Biochemist: A proline sits in a loop at this site, between a strand and the stretch that follows it. The target is a cyclic nucleotide-binding domain-containing protein from an Acidobacteriota bacterium, and the binder is a nanobody, each numbered sequentially along its chain.

Target: MQHTITSERLEDRCFRDILLNLVPGLPPAAASSLSCAPELRNYGIGDLIIREGEPSEGIFLLISGIAQTSISKNGLQTKQVSLHQISAPAVLGLAGTMLAQPSTVTISALKAAETAFISRAQFLQVLAQFPQAGLAFSQLIATELAHTYSHLSQLRGSPRMGSASAPAR

Starting nanobody: QVQLQESGGGLVQPGGSLRLSCAASGDISKFLLAGWYRQSPGKQRELVATIFRSGSTDHVYSVKGRFTISRENAKNAWYLQMNSLKPEDTGVYYCHAKLFQFFQSWGQGTQVTVSS

The predicted pose of the binder on its target:
């Protein structure tokens, strides 16, 4: 499926409010700066939003749809191990963007998805201007990591991977 | 694991109203968000409305002014008040919650049918 650049409606006020609700402690001015000129990117079912091993060029605010995270088996892109299903709203690509590291996961659209993309340059500029925003995003990452460890602990009696919740599809 | 159960679906005439309820087995004051999705036959499950921990709400454009999401933390429940119902609102409605960004739960679904 071709992901083409088409004229999309701009809903910048909506993006700011979504960020404020998703990221506890994010200063309103930082949310406004992040939503100032986001690039809208839409994905059909199966399209890749983020590819494992590629440079982290920015974050995606998932506005609608469901995304699927996966990792390659033995580095083969065609053999994927599913990890999480992520329903909108969500922030994708955060860790790799903050670390300036290639993505450690592939994220694909499980259902048709609408996103707002914020470049790494713009993201880092906002974090530099608003240190409280840096703390807020770091806490979001830390919370997700802590939850992942808690989930893994629950799986010790059952060696299964990728199964986290009921039918999010 | 948090379990979610919907109620309040049914058959209603166009222009009518329904109130959906979702009961949760956990403390909903700690959820990142709670919400409602719907799925018409042959279509993707789509977001309808969300209520965040802060109390802020968001509704998709097609239901703004007609549907209102609300929450009662003391009862571990949230609701979707659906007014001015249209045939295109017909579908299975699922309650949904995210405790954290990547940890979520779904209800079993309740049928809403809008027909004359």
């Amino acid at each position: 499926m071709q992901h083409t650049i088409t004229s999309e409606r701009l809903e910048d006020r909506c993006f700011r409010d979504i960020l404020l609700n998703l990221v506890p402690g994010l200063p309103p001015a930082a949310a406004s700066s992040l939503s100032c000129a986001p690039e809208l990117r839409n994905y059909g079912i199966g399209d890749l939003i983020i590819r494992e091993g590629e440079p982290s060029e920015g974050i995606f605010l998932l506005i609608s749809g469901i995304a699927q995270t996966s990792i390659s088996k033995n580095g083969l892109q065609t053999k994927q191990v599913s990890l999480h299903q992520i329903s909108a709203p969500a922030v994708l690509g955060l860790a790799g963007t903050m670390l300036a590291q290639p993505s450690t996961v592939t994220i694909s659209a499980l259902k048709a998805a609408e996103t707002a993309f914020i470049s790494r340059a713009q993201f880092l500029q906002v974090l530099a201007q608003f240190p409280q925003a840096g703390l807020a995003f770091s806490q979001l990452i830390a919370t997700e990591l802590a939850h992942t460890y808690s989930h893994l602990s629950q799986l010790r009696g059952s060696p299964r991977m990728g199964s986290a919740s009921a039918p999010a599809r | 694991q948090v379990q979610l159960q919907e109620s309040g679906g049914g058959l209603v005439q166009p222009g009518g109203s329904l109130r959906l309820s979702c009961a949760a087995s956990g403390d909903i004051s700690k959820f990142l968000l709670a919400g409602w999705y719907r799925q018409s036959p042959g279509k993707q499950r789509e977001l309808v409305a969300t209520i965040f921990r802060s109390g802020s709400t968001d509704h998709v454009y097609s239901v703004k002014g007609r549907f209102t999401i609300s929450r009662e933390n003391a009862k571990n429940a949230w609701y979707l008040q659906m007014n001015s119902l249209k045939p295109e609102d017909t579908g299975v409605y699922y309650c949904h919650a995210k405790l954290f960004q990547f940890f979520q739960s779904w209800g079993q679904g309740t049928q809403v049918t809008v027909s004359s």

Structural biologist: That is the target's Pro89. Every structure and outcome here is computed, not measured.

Biochemist: What does D58L+K98R do?

Structural biologist: The modelled interface improves, making this the current lead. In CDR2, Asp58 has no steady partner, whereas Leu58 meets the target's Leu10, Cys14 and Ile18, plausibly a good hydrophobic match. In CDR3, Arg98 keeps lysine's hydrogen bonds to the backbone of target Ser87 and Pro89. The pose also shifts, so neither swap alone gets the credit.

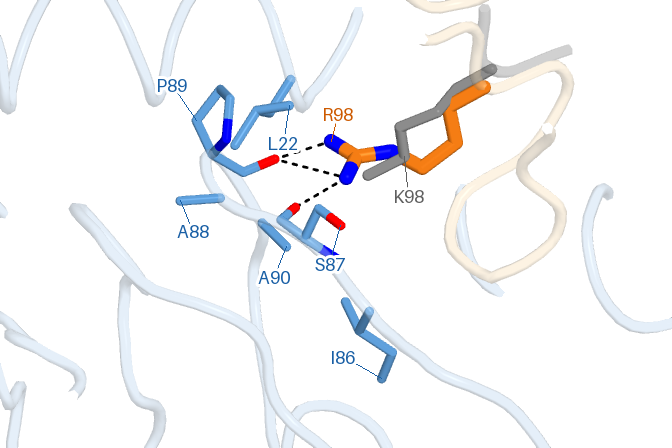
K98R near target Ser87 and Pro89, with the old side chain gray, the new one orange and target residues blue. These views use one predicted model apiece and draw its polar contacts as dashes; the text follows the consensus of the predictions, so the two can differ.

Biochemist: And S56D+Q104E on top of that?

Structural biologist: Again the modelled interface improves, and both swaps carry forward. Ser56 only grazes the target's helical Asn21, but Asp56 rests against it and hydrogen-bonds, as suits a carboxylate facing an amide. Glu104 gives up glutamine's bond to the target's Gln85 backbone, keeps those to Ser87, and adds packing against Ile86 and Ser87.

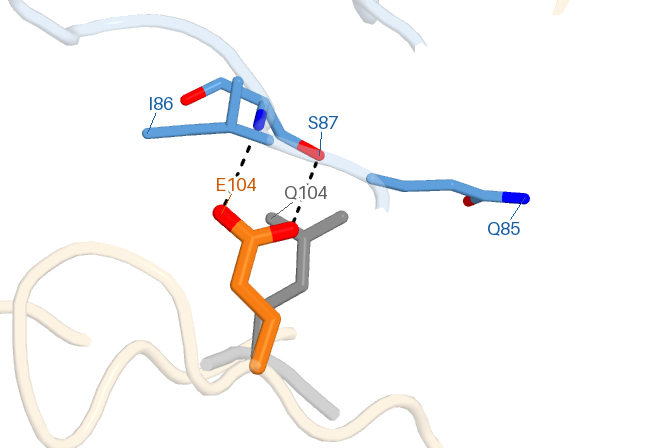
Q104E beside target Gln85, Ile86 and Ser87.

Biochemist: How about F52S+H96R?

Structural biologist: The modelled interface deteriorates sharply. Phe52 covers the target's Asn21, Leu22 and Pro89, while little Ser52 just brushes Asn21. Arg96 loses histidine's close fit against target Ser87, and the pose moves. Removing a ring that spans helix and loop is probably costly, though the swaps aren't separated.

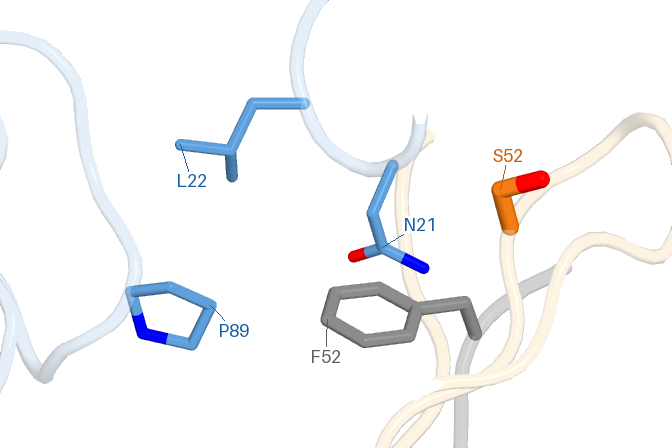
F52S with target Asn21, Leu22 and Pro89.

Biochemist: What happens with R98N+F100M+F102L?

Structural biologist: This mutant's modelled interface deteriorates. Asn98 loses arginine's bonds to the target backbone, presumably for lack of reach. Met100 touches the target's Thr143 and Glu144 as well as His147, and Leu102 keeps His84 while trading Glu144 for Ile86, but the combination still falls short.

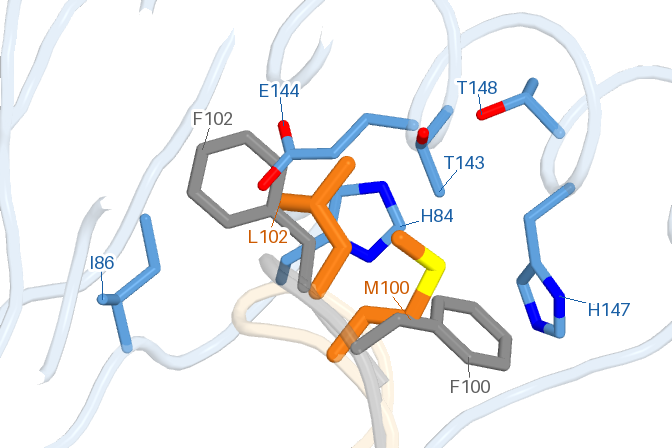
F102L and F100M near target His84, Ile86, Thr143, Glu144 and His147.

Biochemist: And F52I+Q101L?

Structural biologist: A large deterioration of the modelled interface, with no reliable placement of the nanobody. The swaps remove Phe52's ring and the Gln101 amide that bonds to the target's Val91 backbone. Either loss could matter, but there are no dependable new contacts to inspect.

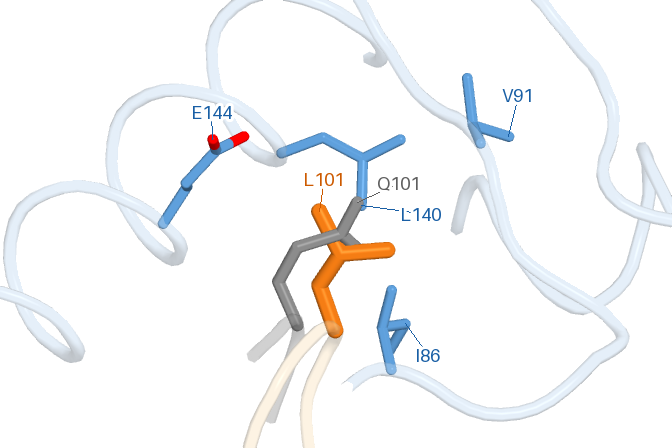
Q101L with target Ile86, Val91, Leu140 and Glu144.

Biochemist: What about L32V+L58Y+Q101E?

Structural biologist: The modelled interface deteriorates. Val32 in CDR1 loses leucine's faint touch on target Asn21 and Leu22, and Tyr58 loses the packing on Ile18. Glu101 contacts the target's Glu144 but no longer bonds to Val91. Unlike an amide, its carboxylate cannot donate a hydrogen bond, and neighboring acids may repel.

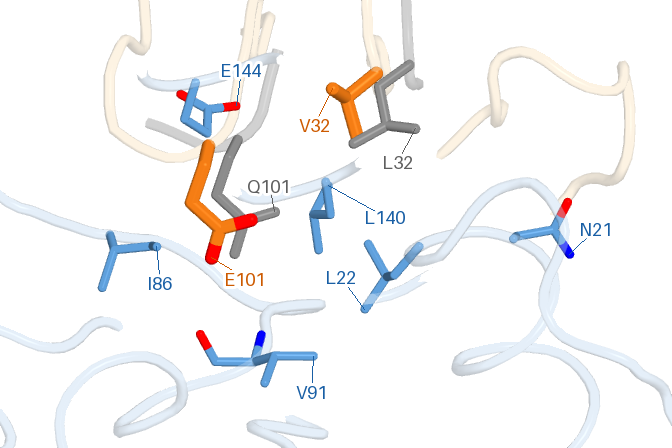
Q101E and L32V with target Asn21, Leu22, Val91 and Glu144.

Biochemist: And L32Q by itself?

Structural biologist: Here the modelled interface improves, giving a new lead. Gln32 merely skims target Leu22, and binder Tyr37 and Phe102 each lose a contact, so the contacts don't explain the gain.

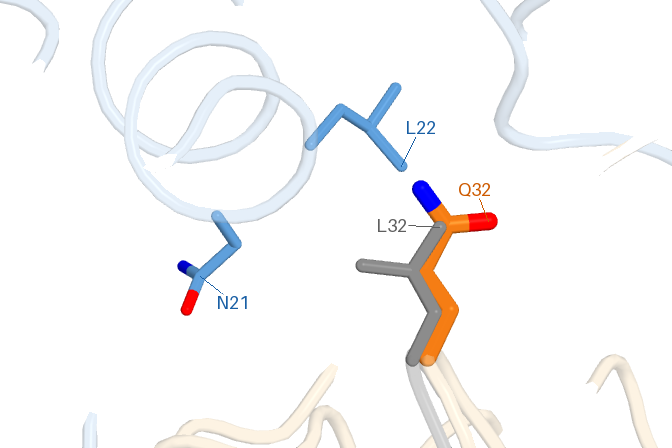
L32Q beside target Asn21 and Leu22.

Biochemist: How does T57S+F100H fare?

Structural biologist: The modelled interface is essentially unchanged, so the current lead stays. Neither residue at 57 engages the target. His100 retains phenylalanine's packing on target His147 and hydrogen-bonds to Glu144 instead of just resting on it, suggesting a polar ring is tolerable here.

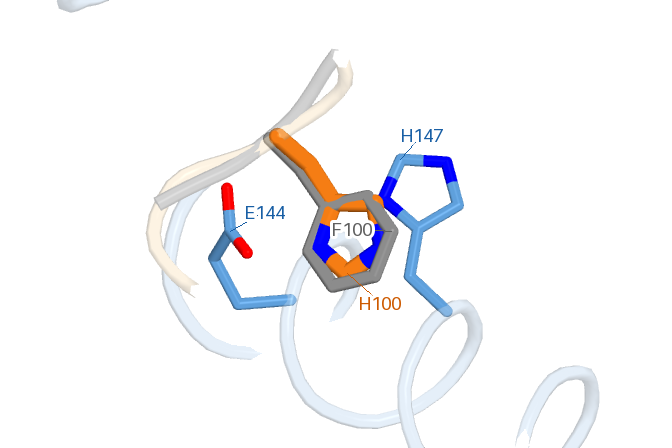
F100H with target Glu144 and His147.

Biochemist: And F31Y?

Structural biologist: The modelled interface holds about level, and the swap isn't kept. Neither ring makes steady contact with the target, so the added hydroxyl apparently has little to offer.

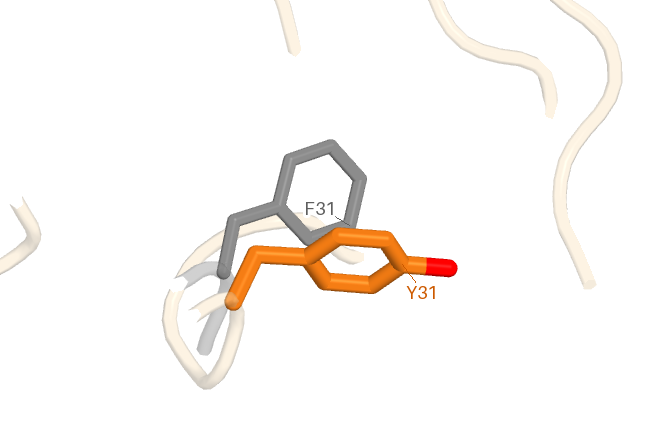
F31Y, with no target residue close enough to draw.

Biochemist: What comes of F102S+E104D?

Structural biologist: It makes the modelled interface deteriorate. Ser102 still touches target His84, but offers much less surface than phenylalanine. Asp104 preserves glutamate's bonds to target Ser87 while losing its packing on Ile86 and Ser87. A looser fit along this strand may be responsible.

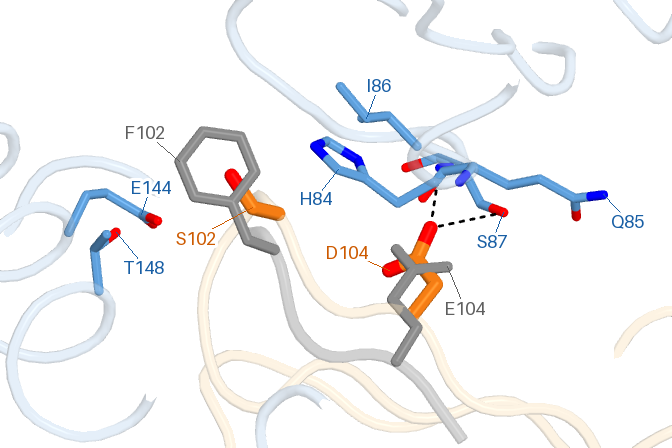
E104D and F102S along target His84, Gln85, Ile86 and Ser87.

Biochemist: And S54T+L99E+E104T?

Structural biologist: The modelled interface improves, and all three join the lead. Thr54 keeps serine's bond to target Asn21, while position 99 has no steady partner either way. Thr104 drops glutamate's packing on Ile86 but holds Ser87 and adds bonds to the target's Gln85 backbone, one from its own backbone, as paired strands do. Threonine favors strand conformations, which may help, though its effect isn't isolated. Binder Gln32 now also bonds to the target's Leu22 backbone.

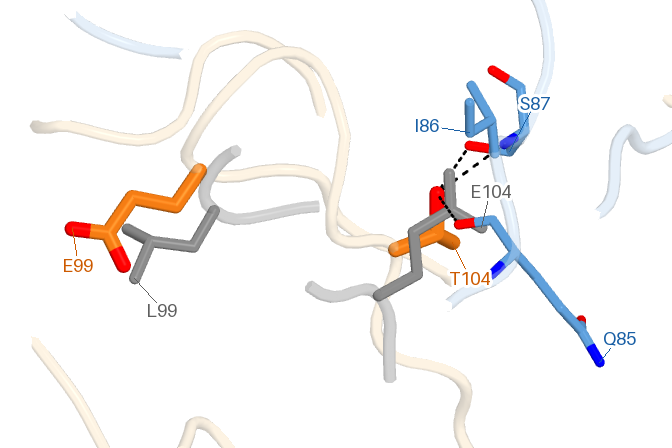
E104T and L99E with target Gln85, Ile86 and Ser87.

Biochemist: What does L33Y+F100Y+F103M give?

Structural biologist: The modelled interface deteriorates badly. Tyr33 keeps leucine's packing on target Pro89, adding Leu22 and bonds to the Ser87 and Pro89 backbone. But the pose shifts: Tyr100 loses phenylalanine's contacts with target Thr143 and His147, and Met103 loses those with His84 and His151. The CDR3 losses seem to outweigh the CDR1 gains.

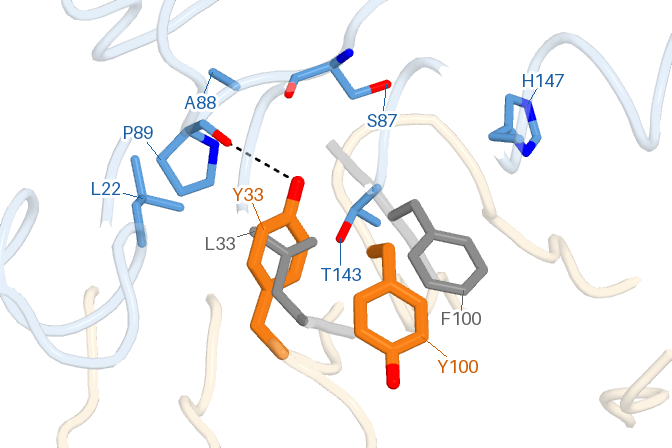
L33Y and F100Y with target Leu22, Ser87, Pro89, Thr143 and His147.

Biochemist: How about T54E+R98S?

Structural biologist: The modelled interface suffers a steep deterioration. Glu54 loses threonine's bond to target Asn21. Arg98 bonds to Ser87 and Pro89 and lies against Ala90, whereas Ser98 scarcely reaches Ser87. As with asparagine, a short side chain seems unable to replace that long donor.

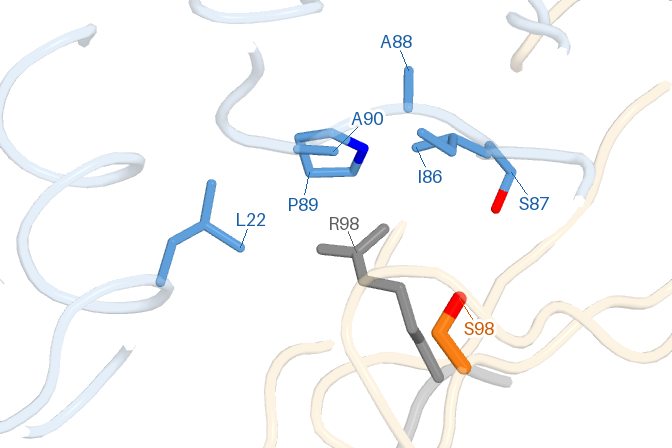
R98S near target Ser87, Pro89 and Ala90.

Biochemist: And H59Q+F103V?

Structural biologist: The modelled interface deteriorates greatly. His59 only grazes target Leu10, while Gln59 touches Thr4 and pairs its backbone with Ile5 and Ser7. Val103, however, gives up the ring's contacts with target His84 and His151 and hardly meets His147. The new N-terminal contacts apparently don't compensate.

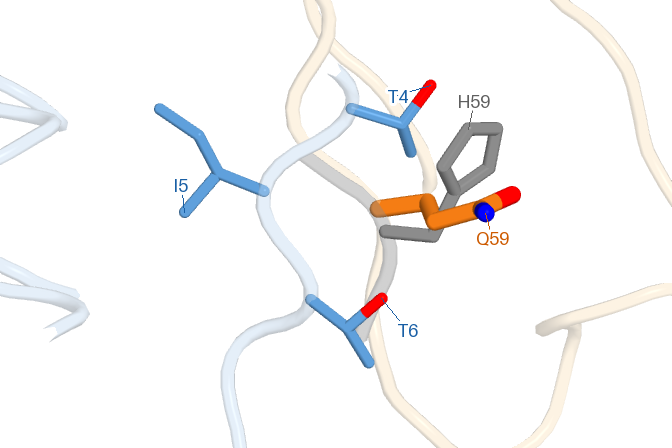
H59Q beside target Thr4, Ile5 and Thr6.

Biochemist: What about F52E+D56Y+F102Y?

Structural biologist: No trustworthy pose emerges, and the modelled interface deteriorates severely. In the current lead, Phe52 covers target Leu22 and Pro89, Asp56 bonds to Asn21, and Phe102 contacts His84, Ile86 and Glu144. A charge at 52 would plausibly suit its greasy patch poorly, but the blame can't be assigned.

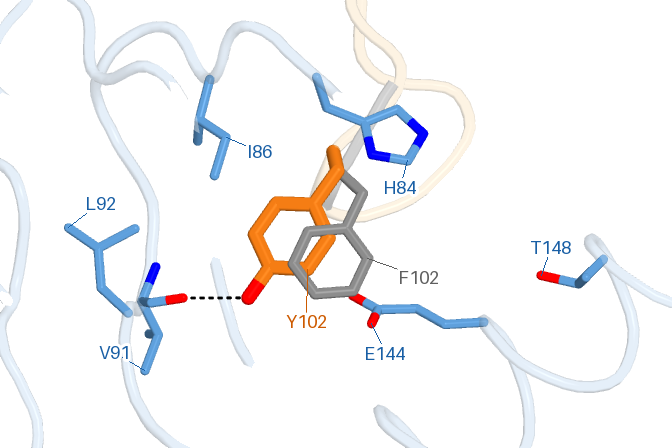
F102Y among target His84, Ile86, Val91 and Glu144.

Biochemist: And F103Y+T104S?

Structural biologist: Though both swaps are conservative, the modelled interface deteriorates steeply. Tyr103 keeps target His151 but trades His84 for His147. Ser104 loses all of threonine's bonds to Gln85 and Ser87, suggesting that a hydroxyl alone isn't enough, unless the tyrosine is displacing the loop.

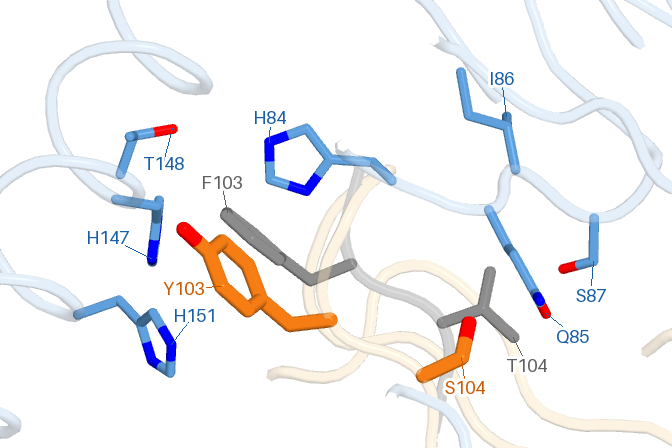
F103Y and T104S with target His84, Gln85, Ser87, His147 and His151.

Biochemist: Which design comes out best?

Structural biologist: The one carrying L32Q+S54T+S56D+D58L+K98R+L99E+Q104T. Its modelled interface is confidently predicted and greatly improved over the start.

Final nanobody: QVQLQESGGGLVQPGGSLRLSCAASGDISKFQLAGWYRQSPGKQRELVATIFRTGDTLHVYSVKGRFTISRENAKNAWYLQMNSLKPEDTGVYYCHAREFQFFTSWGQGTQVTVSS

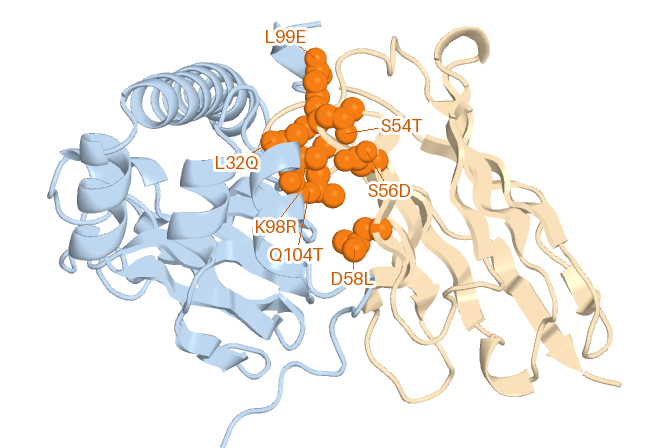
The final complex, target pale blue and binder pale orange, with side chains that differ from the start as orange spheres.

Biochemist: So what does this target want?

Structural biologist: The predictions favor hydrogen bonds along the target's Gln85 to Pro89 stretch, from a long donor at binder position 98, arginine in the best design, and threonine at 104, supported by Tyr37 and His96. On the helix bearing target Asn21, they favor compact polar partners such as binder Thr54 and Asp56, with Gln32 reaching the Leu22 backbone.

For packing, they favor binder Phe52 across target Leu22 and Pro89, Leu58 against Leu10 and Ile18, Phe102 and Phe103 around His84, and phenylalanine or histidine at 100 against His147. Avoid shortening binder residue 98 or replacing Gln101 or the phenylalanines at 52, 102 and 103, even with tyrosine at the latter two. Those warnings all come from combined swaps, so each position's share remains an inference.